# Side-chain chemistry at a minibinder interface with a Bacteroidota hydrolase domain

The site on this target, a 3-keto-disaccharide hydrolase domain-containing protein from Bacteroidota, posed a problem of mixed chemistry. Loops rich in arginine and lysine lay alongside strands bearing acidic residues, with prolines and aromatic rings among them. A binder had to accommodate both kinds of charge as well as nonpolar surface.

Target sequence: MKKLFVILGILLVCDTYAQQMKPLFNGKDLTGWYSFLKSEGKNNDSAGVFSVKDGLLHVTGKEFGYIVTNKKFNDFHLVAEFKWGERKYPPRENRVRDNGILYCVADSDRVWPRAIECQIQEGDCGDFWLIDSVTLIIEGTQTQATKNTRVAKKKDNEKPTGEWNRLEIIFKNGKCTHIMNGVVVNEGTDASLHTGRILVQSEGAEIYYRKIEIEEL

Starting minibinder, 67 residues: MSRVEEISELASDAEMPIQFSRKEQKLFAKVIKALSEEDFQELKRYILNQDYDGVLNFLDRKAAERQ

Modelled complex:
Amino acid sequence: MKKLFVILGILLVCDTYAQQMKPLFNGKDLTGWYSFLKSEGKNNDSAGVFSVKDGLLHVTGKEFGYIVTNKKFNDFHLVAEFKWGERKYPPRENRVRDNGILYCVADSDRVWPRAIECQIQEGDCGDFWLIDSVTLIIEGTQTQATKNTRVAKKKDNEKPTGEWNRLEIIFKNGKCTHIMNGVVVNEGTDASLHTGRILVQSEGAEIYYRKIEIEEL
Amino acid sequence: MSRVEEISELASDAEMPIQFSRKEQKLFAKVIKALSEEDFQELKRYILNQDYDGVLNFLDRKAAERQ
Repeated sequence: MKKLFVILGILLVCDTYAQQMKPLFNGKDLTGWYSFLKSEGKNNDSAGVFSVKDGLLHVTGKEFGYIVTNKKFNDFHLVAEFKWGERKYPPRENRVRDNGILYCVADSDRVWPRAIECQIQEGDCGDFWLIDSVTLIIEGTQTQATKNTRVAKKKDNEKPTGEWNRLEIIFKNGKCTHIMNGVVVNEGTDASLHTGRILVQSEGAEIYYRKIEIEEL
Repeated sequence: MSRVEEISELASDAEMPIQFSRKEQKLFAKVIKALSEEDFQELKRYILNQDYDGVLNFLDRKAAERQ
């Protein structure tokens, strides 16, 4: 009798301690974020490119820009769940859908700021983009510091357009791991950035997020 | 600096970094390398004017001409 209760108590404590993901997107509004649109500037989203309805972050894609956290993060585990919408806007009407989550984002606003990107693009989800002289070590070789360096994912595991995808980013001690639907699709080490903001893009295609959660590590 | 690198830097400096798919990237790199000097200067003018439609329509047109 005593040993069984002790075992049950330990299991409950372990479960509680192991799960400390917190909402980065609260499901109600954009508290903790601000918008920047290339054509309209900071906190001037007159077209409603970014909005929240029925627990969903809706990105119309109508204008290029982003929402970005006010807070900076060091090491973290991020989880996002996204689904492509139907609409695309010029000039992307005849192109694959595009979005992205940037991390270690620099403080200055521009399209796009210095950062590491986990690409969200039909067929290319999980690629790295290394923006404005950012470097990683990929399979033992350091990338070149360029304005825009791309590192193709090593595996494909995105779901079809119109289905929910689960994306994870683990950033710890300069190691970047991109996970699509439970599979590691890309990784790098020795990132040249270690801290910064988290950003969700708008790039001409409609996308919905139902979850963006983070655990600081 | 290669033409592709020059276009990438110009687009970044104009705050117009176009993120092509991997398939598009390979195709448009070949297109950019093969442009006449006059056409290359035209592409740069679209970028400097922040004309997203102009850039994409130009590249699509030049890609179609190669097929």

All structures and binding outcomes here were predicted, not measured. Each round mutated the working design, meaning the best design so far, and was judged against it.

## The helical flanks

In round 1, the predicted effect of Glu24→Tyr with Phe28→Pro was weaker binding. Binder Glu24 had formed a salt bridge with target Arg95, which Phe28 only grazed, and the variant could not be placed reliably on the target. Either the lost charge or a proline disrupting helix 2 could have been responsible.

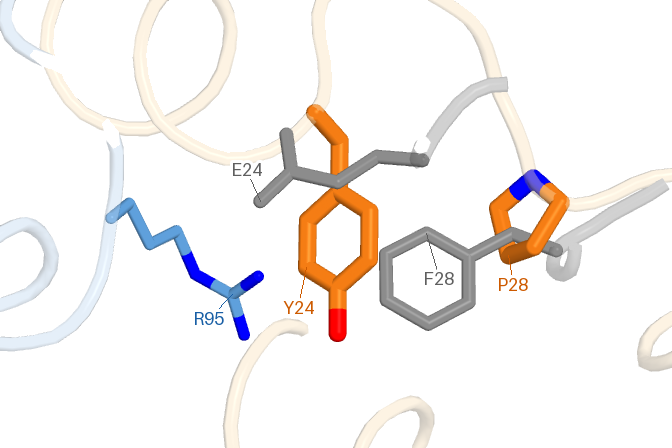
Glu24→Tyr and Phe28→Pro near target Arg95, overlaid on the earlier pose, with old side chains gray, new ones orange and target residues blue. The close-ups each come from a single predicted structure, whose polar contacts are dashed; only those that persist from model to model count as bonds in the text.

Carrying Tyr52→Glu in round 2, the binder was expected to attach less firmly. The tyrosine, on helix 4, had rested against target Phe64 and Pro91. Losing that nonpolar contact was a plausible cause, although the variant's position was too uncertain to confirm it.

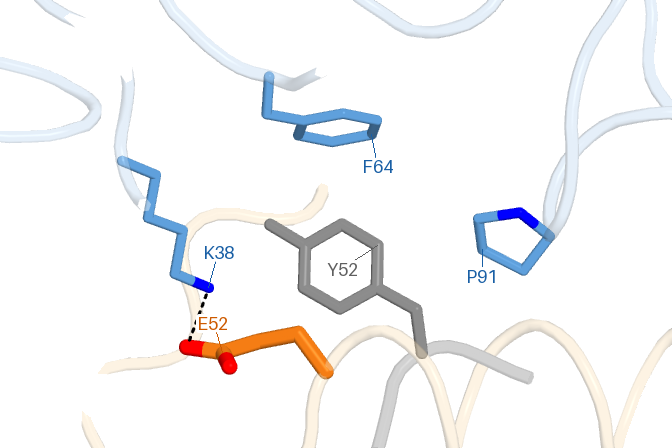
Tyr52→Glu with target Lys38, Phe64 and Pro91.

Next to the working design, the round 3 variant, Glu24→Arg with Asp60→Asn, was predicted to bind worse. Both acids, on helices 2 and 4, had paired with target Arg95. No dependable complex emerged, perhaps because one charge was reversed and the other removed.

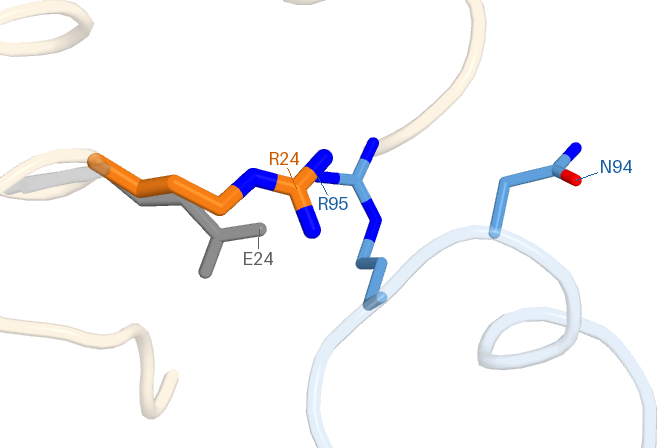
Glu24→Arg overlaid on the earlier pose, with target Asn94 and Arg95.

Round 4 introduced Asp13→Glu; predicted binding was diminished. The aspartate, on helix 1, had formed a salt bridge with target Lys147. Glutamate kept the charge and added only a methylene, and without a trustworthy model the contacts left the result unexplained.

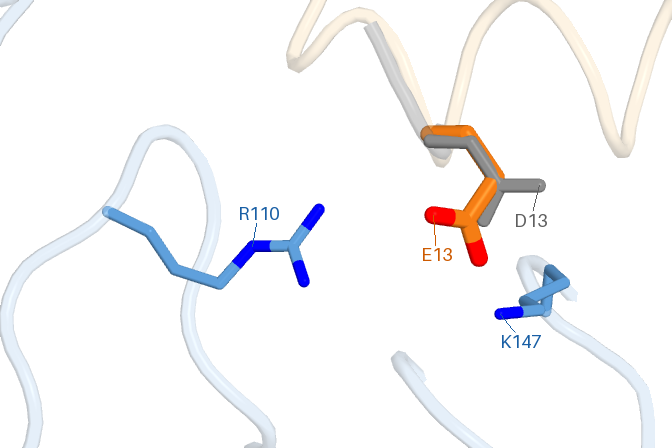
Asp13→Glu overlaid on the earlier pose, with target Arg110 and Lys147.

In round 5, the computed effect of Leu56→Ala was stronger binding. Leucine on helix 4 had lain against target Pro91 and Arg95, whereas alanine made a backbone hydrogen bond with Arg95. Binder Ile18, Phe20 and Gln25 gained contact with target Pro91, Arg95 and Trp129, respectively, suggesting that the smaller side chain let the binder settle closer. Ala56 was carried forward.

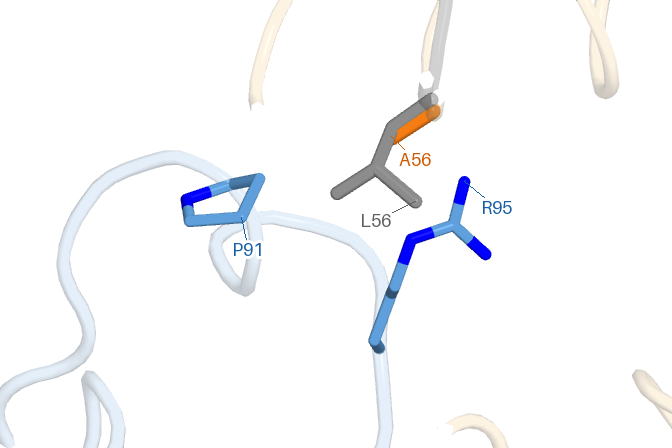
Leu56→Ala with target Pro91 and Arg95.

## The central loop and outlying acids

With Glu15→Asp and Phe20→Gln in round 6, the binder was expected to attach far less firmly. In its central loop, Glu15 had made a salt bridge and a backbone hydrogen bond with target Lys38 and had touched Arg110. Binder Phe20 had leaned on target Arg95 and shared a backbone hydrogen bond with Arg150. The variant found no reliable placement, and the acid's shorter reach, the missing ring or both may have been the cause.

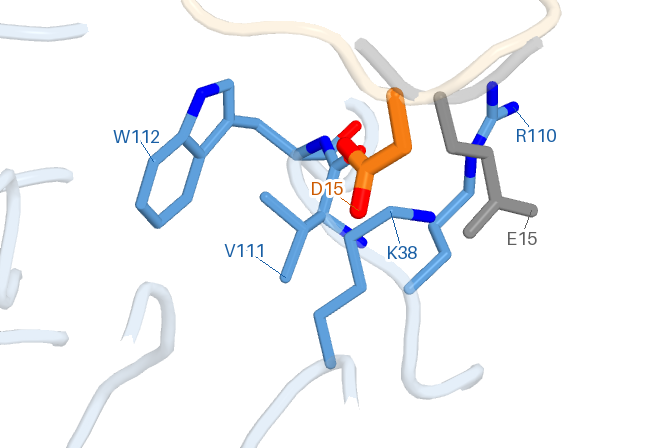
Glu15→Asp overlaid on the earlier pose, with target Lys38, Arg110, Val111 and Trp112.

Against the working design, the round 7 variant, Glu9→Tyr with Asp60→Thr, was predicted to bind far worse. Glu9 on helix 1 had only brushed target Lys147, while binder Asp60 had paired with target Arg95. As in round 3, removal of Asp60 coincided with an ill-defined complex, but neither round isolated that mutation.

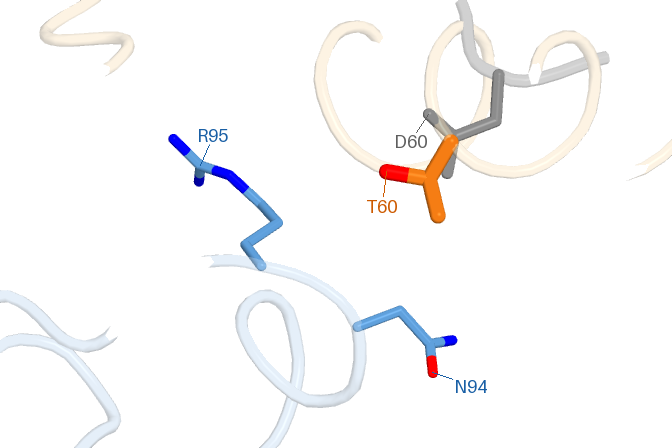
Asp60→Thr with target Asn94 and Arg95.

Round 8 introduced Gln19→Arg; computed binding was enhanced. This loop position kept its backbone hydrogen bonds with target Arg92 and Gln121 and its contact with Trp129. Its hydrogen bond to target Glu117 became a salt bridge, and it gained a hydrogen bond to Asn148. A long, positive side chain apparently suited this acidic patch, and Arg19 was retained.

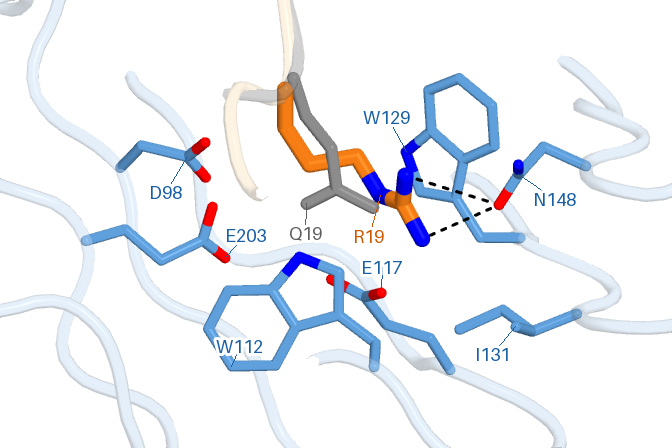
Gln19→Arg with target Asp98, Trp112, Glu117, Trp129, Ile131, Asn148 and Glu203.

## Helix 4 and the target's proline pair

In round 9, the effect of Tyr52→Glu was predicted to be neither stronger nor weaker binding, and the mutation was not kept. The glutamate lost contact with target Phe64, stayed against Pro91 and formed a salt bridge with Lys38, while binder Glu15 lost its own bridge to that lysine. The exchange seemed to balance out. The contrast with round 2 suggested that this mutation's cost depended on the rest of the interface.

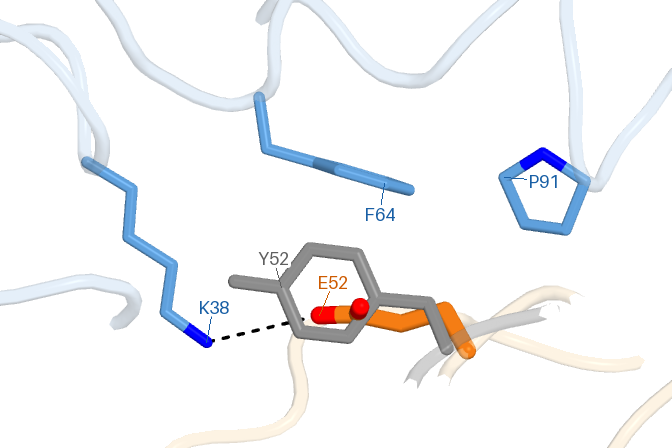
Tyr52→Glu beside target Lys38, Phe64 and Pro91.

Carrying both Tyr52→Glu and Asp53→Val in round 10, the binder was expected to attach more firmly. Binder Glu52 again took over the salt bridge to target Lys38, this time touching both Phe64 and Pro91. Valine covered target Pro90 and Pro91, where aspartate had reached only Pro91. Binder Glu15 gained a hydrogen bond to the backbone of target Val111, and binder Pro17 settled against that valine. Comparison with round 9 pointed to Val53, at least alongside Glu52, probably because a nonpolar side chain matched the proline rings. Both mutations were kept.

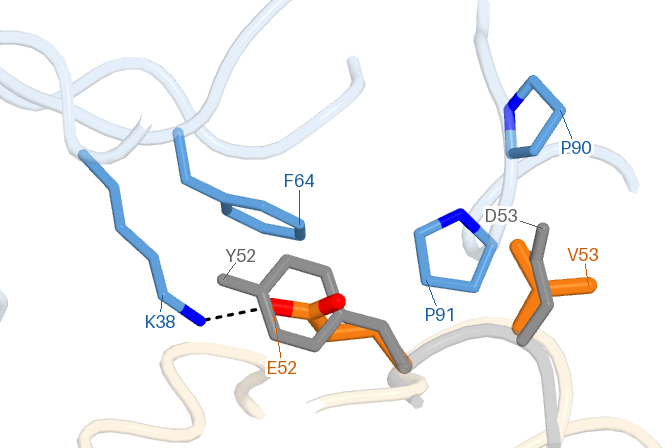
Tyr52→Glu and Asp53→Val with target Lys38, Phe64, Pro90 and Pro91.

## The central loop and neighboring helices

Next to the working design, the Ser21→Asn variant of round 11 was predicted to bind about equally well. The loop serine had skimmed target Val96, Gln121, Asp124 and Arg150. Asparagine made closer contact with Val96, apparently to little effect, so serine stayed.

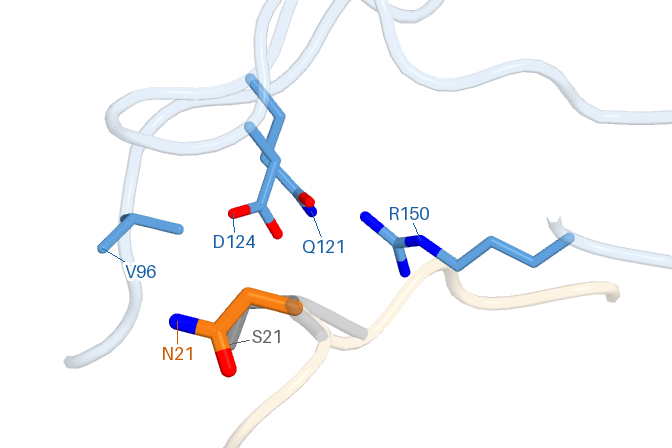
Ser21→Asn with target Val96, Gln121, Asp124 and Arg150.

Round 12 introduced Arg19→Glu; modelled binding was diminished. The salt bridge to target Glu117 and the hydrogen bond to Asn148 disappeared, and the new carboxylate sat near target Asp98, Glu117 and Glu203. Repulsion probably outweighed its new hydrogen bonds with target Gln201 and Glu203.

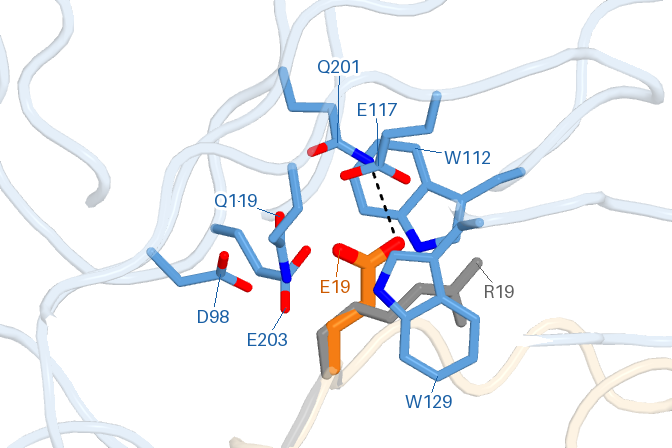
Arg19→Glu with target Asp98, Trp112, Glu117, Gln119, Trp129, Gln201 and Glu203.

In round 13, the expected effect of Ala56→Glu was weaker binding. Alanine by then made only light contact with target Pro91 and Arg95; glutamate pressed against both and formed a salt bridge with Arg95. Binder Phe28 also met that arginine, but binder Gln25 left target Trp129. As with leucine, bulk here appeared to disturb the seating, despite a complementary charge.

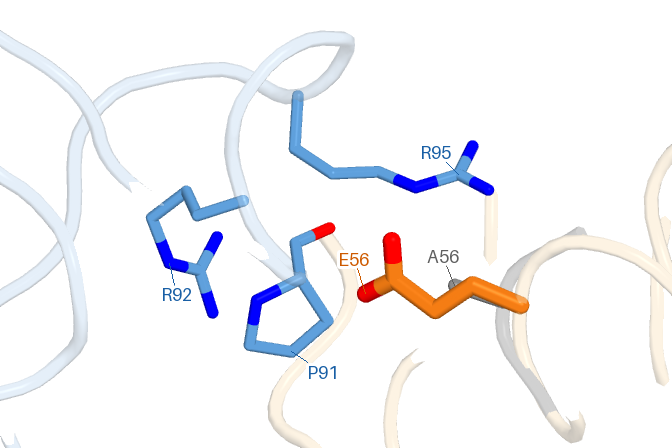
Ala56→Glu with target Pro91, Arg92 and Arg95.

With Ile18→Phe in round 14, the binder was expected to attach with similar firmness. The loop isoleucine had contacted target Pro91, and the ring added Phe64, Arg92 and Arg95. Binder Glu15 lost its hydrogen bond to target Val111, possibly offsetting the gain. Ile18 remained.

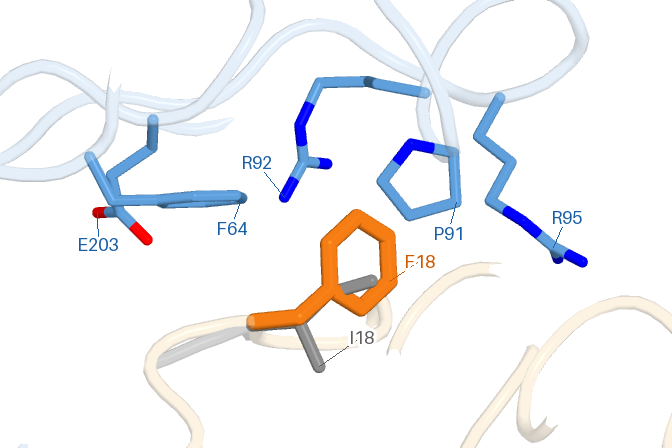
Ile18→Phe with target Phe64, Pro91, Arg92, Arg95 and Glu203.

Compared with the working design, the round 15 variant, Phe20→Trp with Arg22→Lys, was predicted to bind worse. Lysine on helix 2 kept the salt bridges to target Asp124 and Asp127 but fitted less closely against Asp127. Tryptophan kept the backbone hydrogen bond with target Arg150 but lost contact with Arg95. Among other shifts, binder Glu24 traded its salt bridge to target Arg95 for contacts with Val96, and binder Ile18 and Gln25 lost packing. This rearrangement may have been the cause, but it could not be assigned to either mutation.

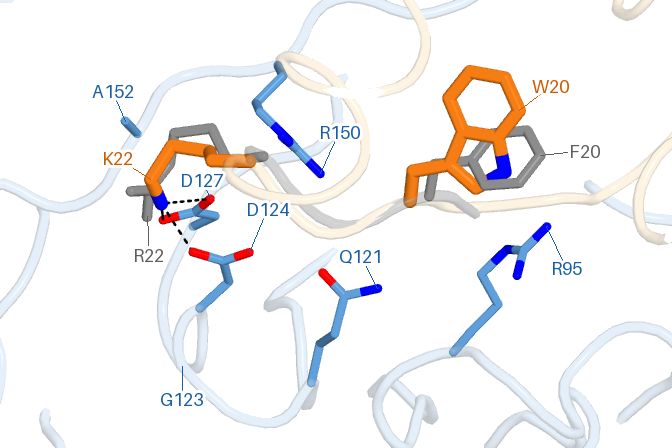
Phe20→Trp and Arg22→Lys with target Arg95, Gln121, Gly123, Asp124, Asp127, Arg150 and Ala152.

Round 16 combined Ile18→Glu and Arg19→Trp; predicted binding was diminished. Binder residue 18 moved from target Pro91 to Trp129, while the new tryptophan lay against target Phe64, Pro91 and Arg95. Arginine's links to target Glu117 and Asn148 were gone, as was the backbone hydrogen bond between binder Pro17 and target Trp112. The side chains seemed to have swapped places, leaving the acidic patch without a positive partner, though their separate effects were unknown.

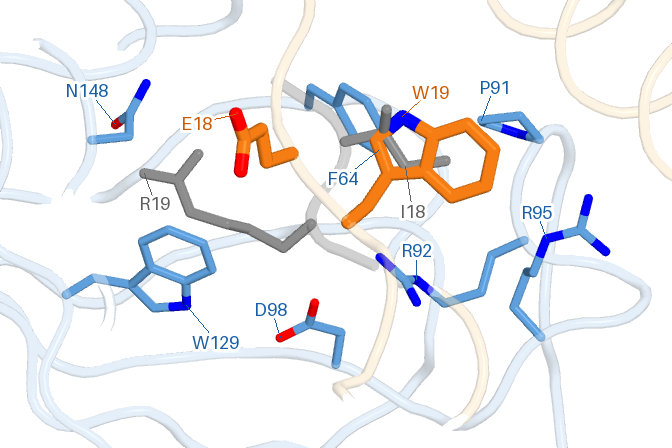
Ile18→Glu and Arg19→Trp with target Phe64, Pro91, Arg92, Arg95, Asp98, Trp129 and Asn148.

## Helices 1 and 4

In round 17, the predicted effect of Ser12→Tyr with Asp13→Tyr was stronger binding. On helix 1, Tyr12 kept serine's backbone hydrogen bond with target Arg110 and its contact with Lys147. It added hydrogen bonds to target Arg110 and Asp132 and nestled against both residues and Ile131. Binder Tyr13 gave up the salt bridge to target Lys147 and scarcely reached Arg110. The contacts suggested that the ring and hydroxyl of Tyr12 suited this mixed surface, but neither mutation was tested alone. Both were carried forward.

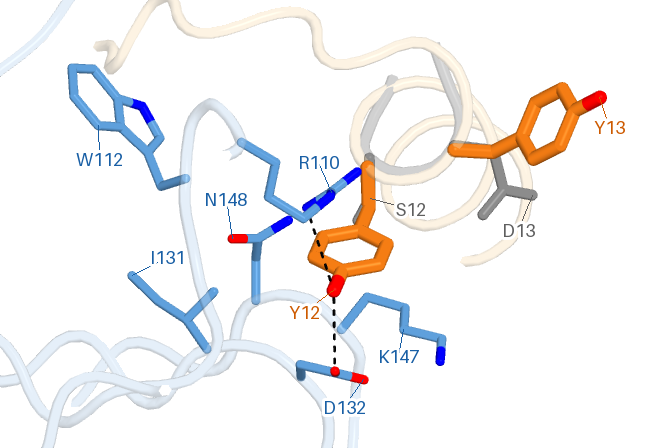
Ser12→Tyr and Asp13→Tyr with target Arg110, Trp112, Ile131, Asp132, Lys147 and Asn148.

Carrying Val53→Ile in round 18, the binder was expected to attach about as firmly. Both side chains lay on target Pro90 and Pro91, and the extra carbon found no new partner. Valine was retained.

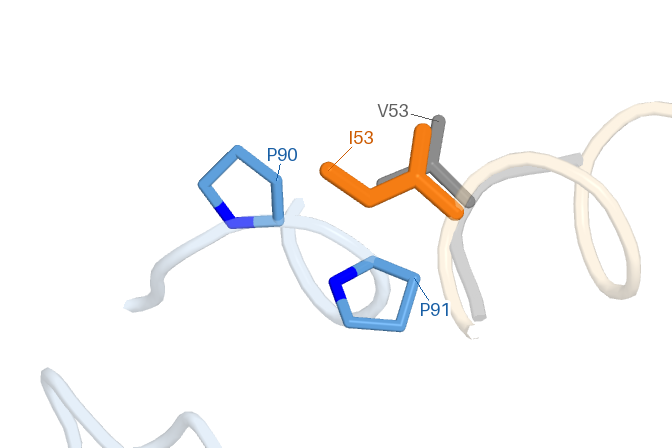
Val53→Ile with target Pro90 and Pro91.

## The whole interface

The best design came from round 17 and carried Ser12→Tyr, Asp13→Tyr, Gln19→Arg, Tyr52→Glu, Asp53→Val and Leu56→Ala. It was predicted to bind far better than the starting design, and its interface was modelled with confidence.

Final sequence: MSRVEEISELAYYAEMPIRFSRKEQKLFAKVIKALSEEDFQELKRYILNQDEVGVANFLDRKAAERQ

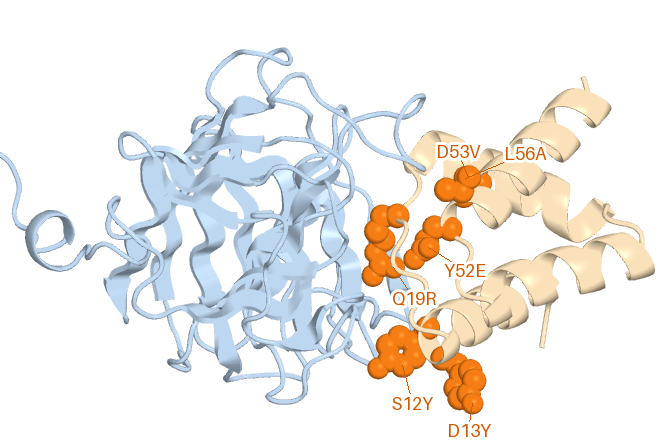
The final complex, with the target pale blue, the binder pale orange and side chains that differ from the start as orange spheres.

The predictions favored a binder whose central loop hydrogen-bonded along the target and directed Arg19 toward the acidic patch. In the final model this arginine contacted target Trp129 and Asn148, although the Glu117 salt bridge of earlier models was absent. Elsewhere, the favored design paired opposite charges: binder Arg22 with target Asp124 and Asp127, binder Glu24 and Asp60 with target Arg95, and binder Glu52 with target Lys38. The predictions also favored a small residue at binder position 56, valine or isoleucine at 53, and the tyrosine pair at 12 and 13, with Glu15 and Phe20 left in place.

They argued against an acid at binder position 19 and bulk at 56. Less certainly, because those mutations came in pairs, they also disfavored tryptophan at 19 or 20, proline within helix 2, and removal of the acids facing target Arg95.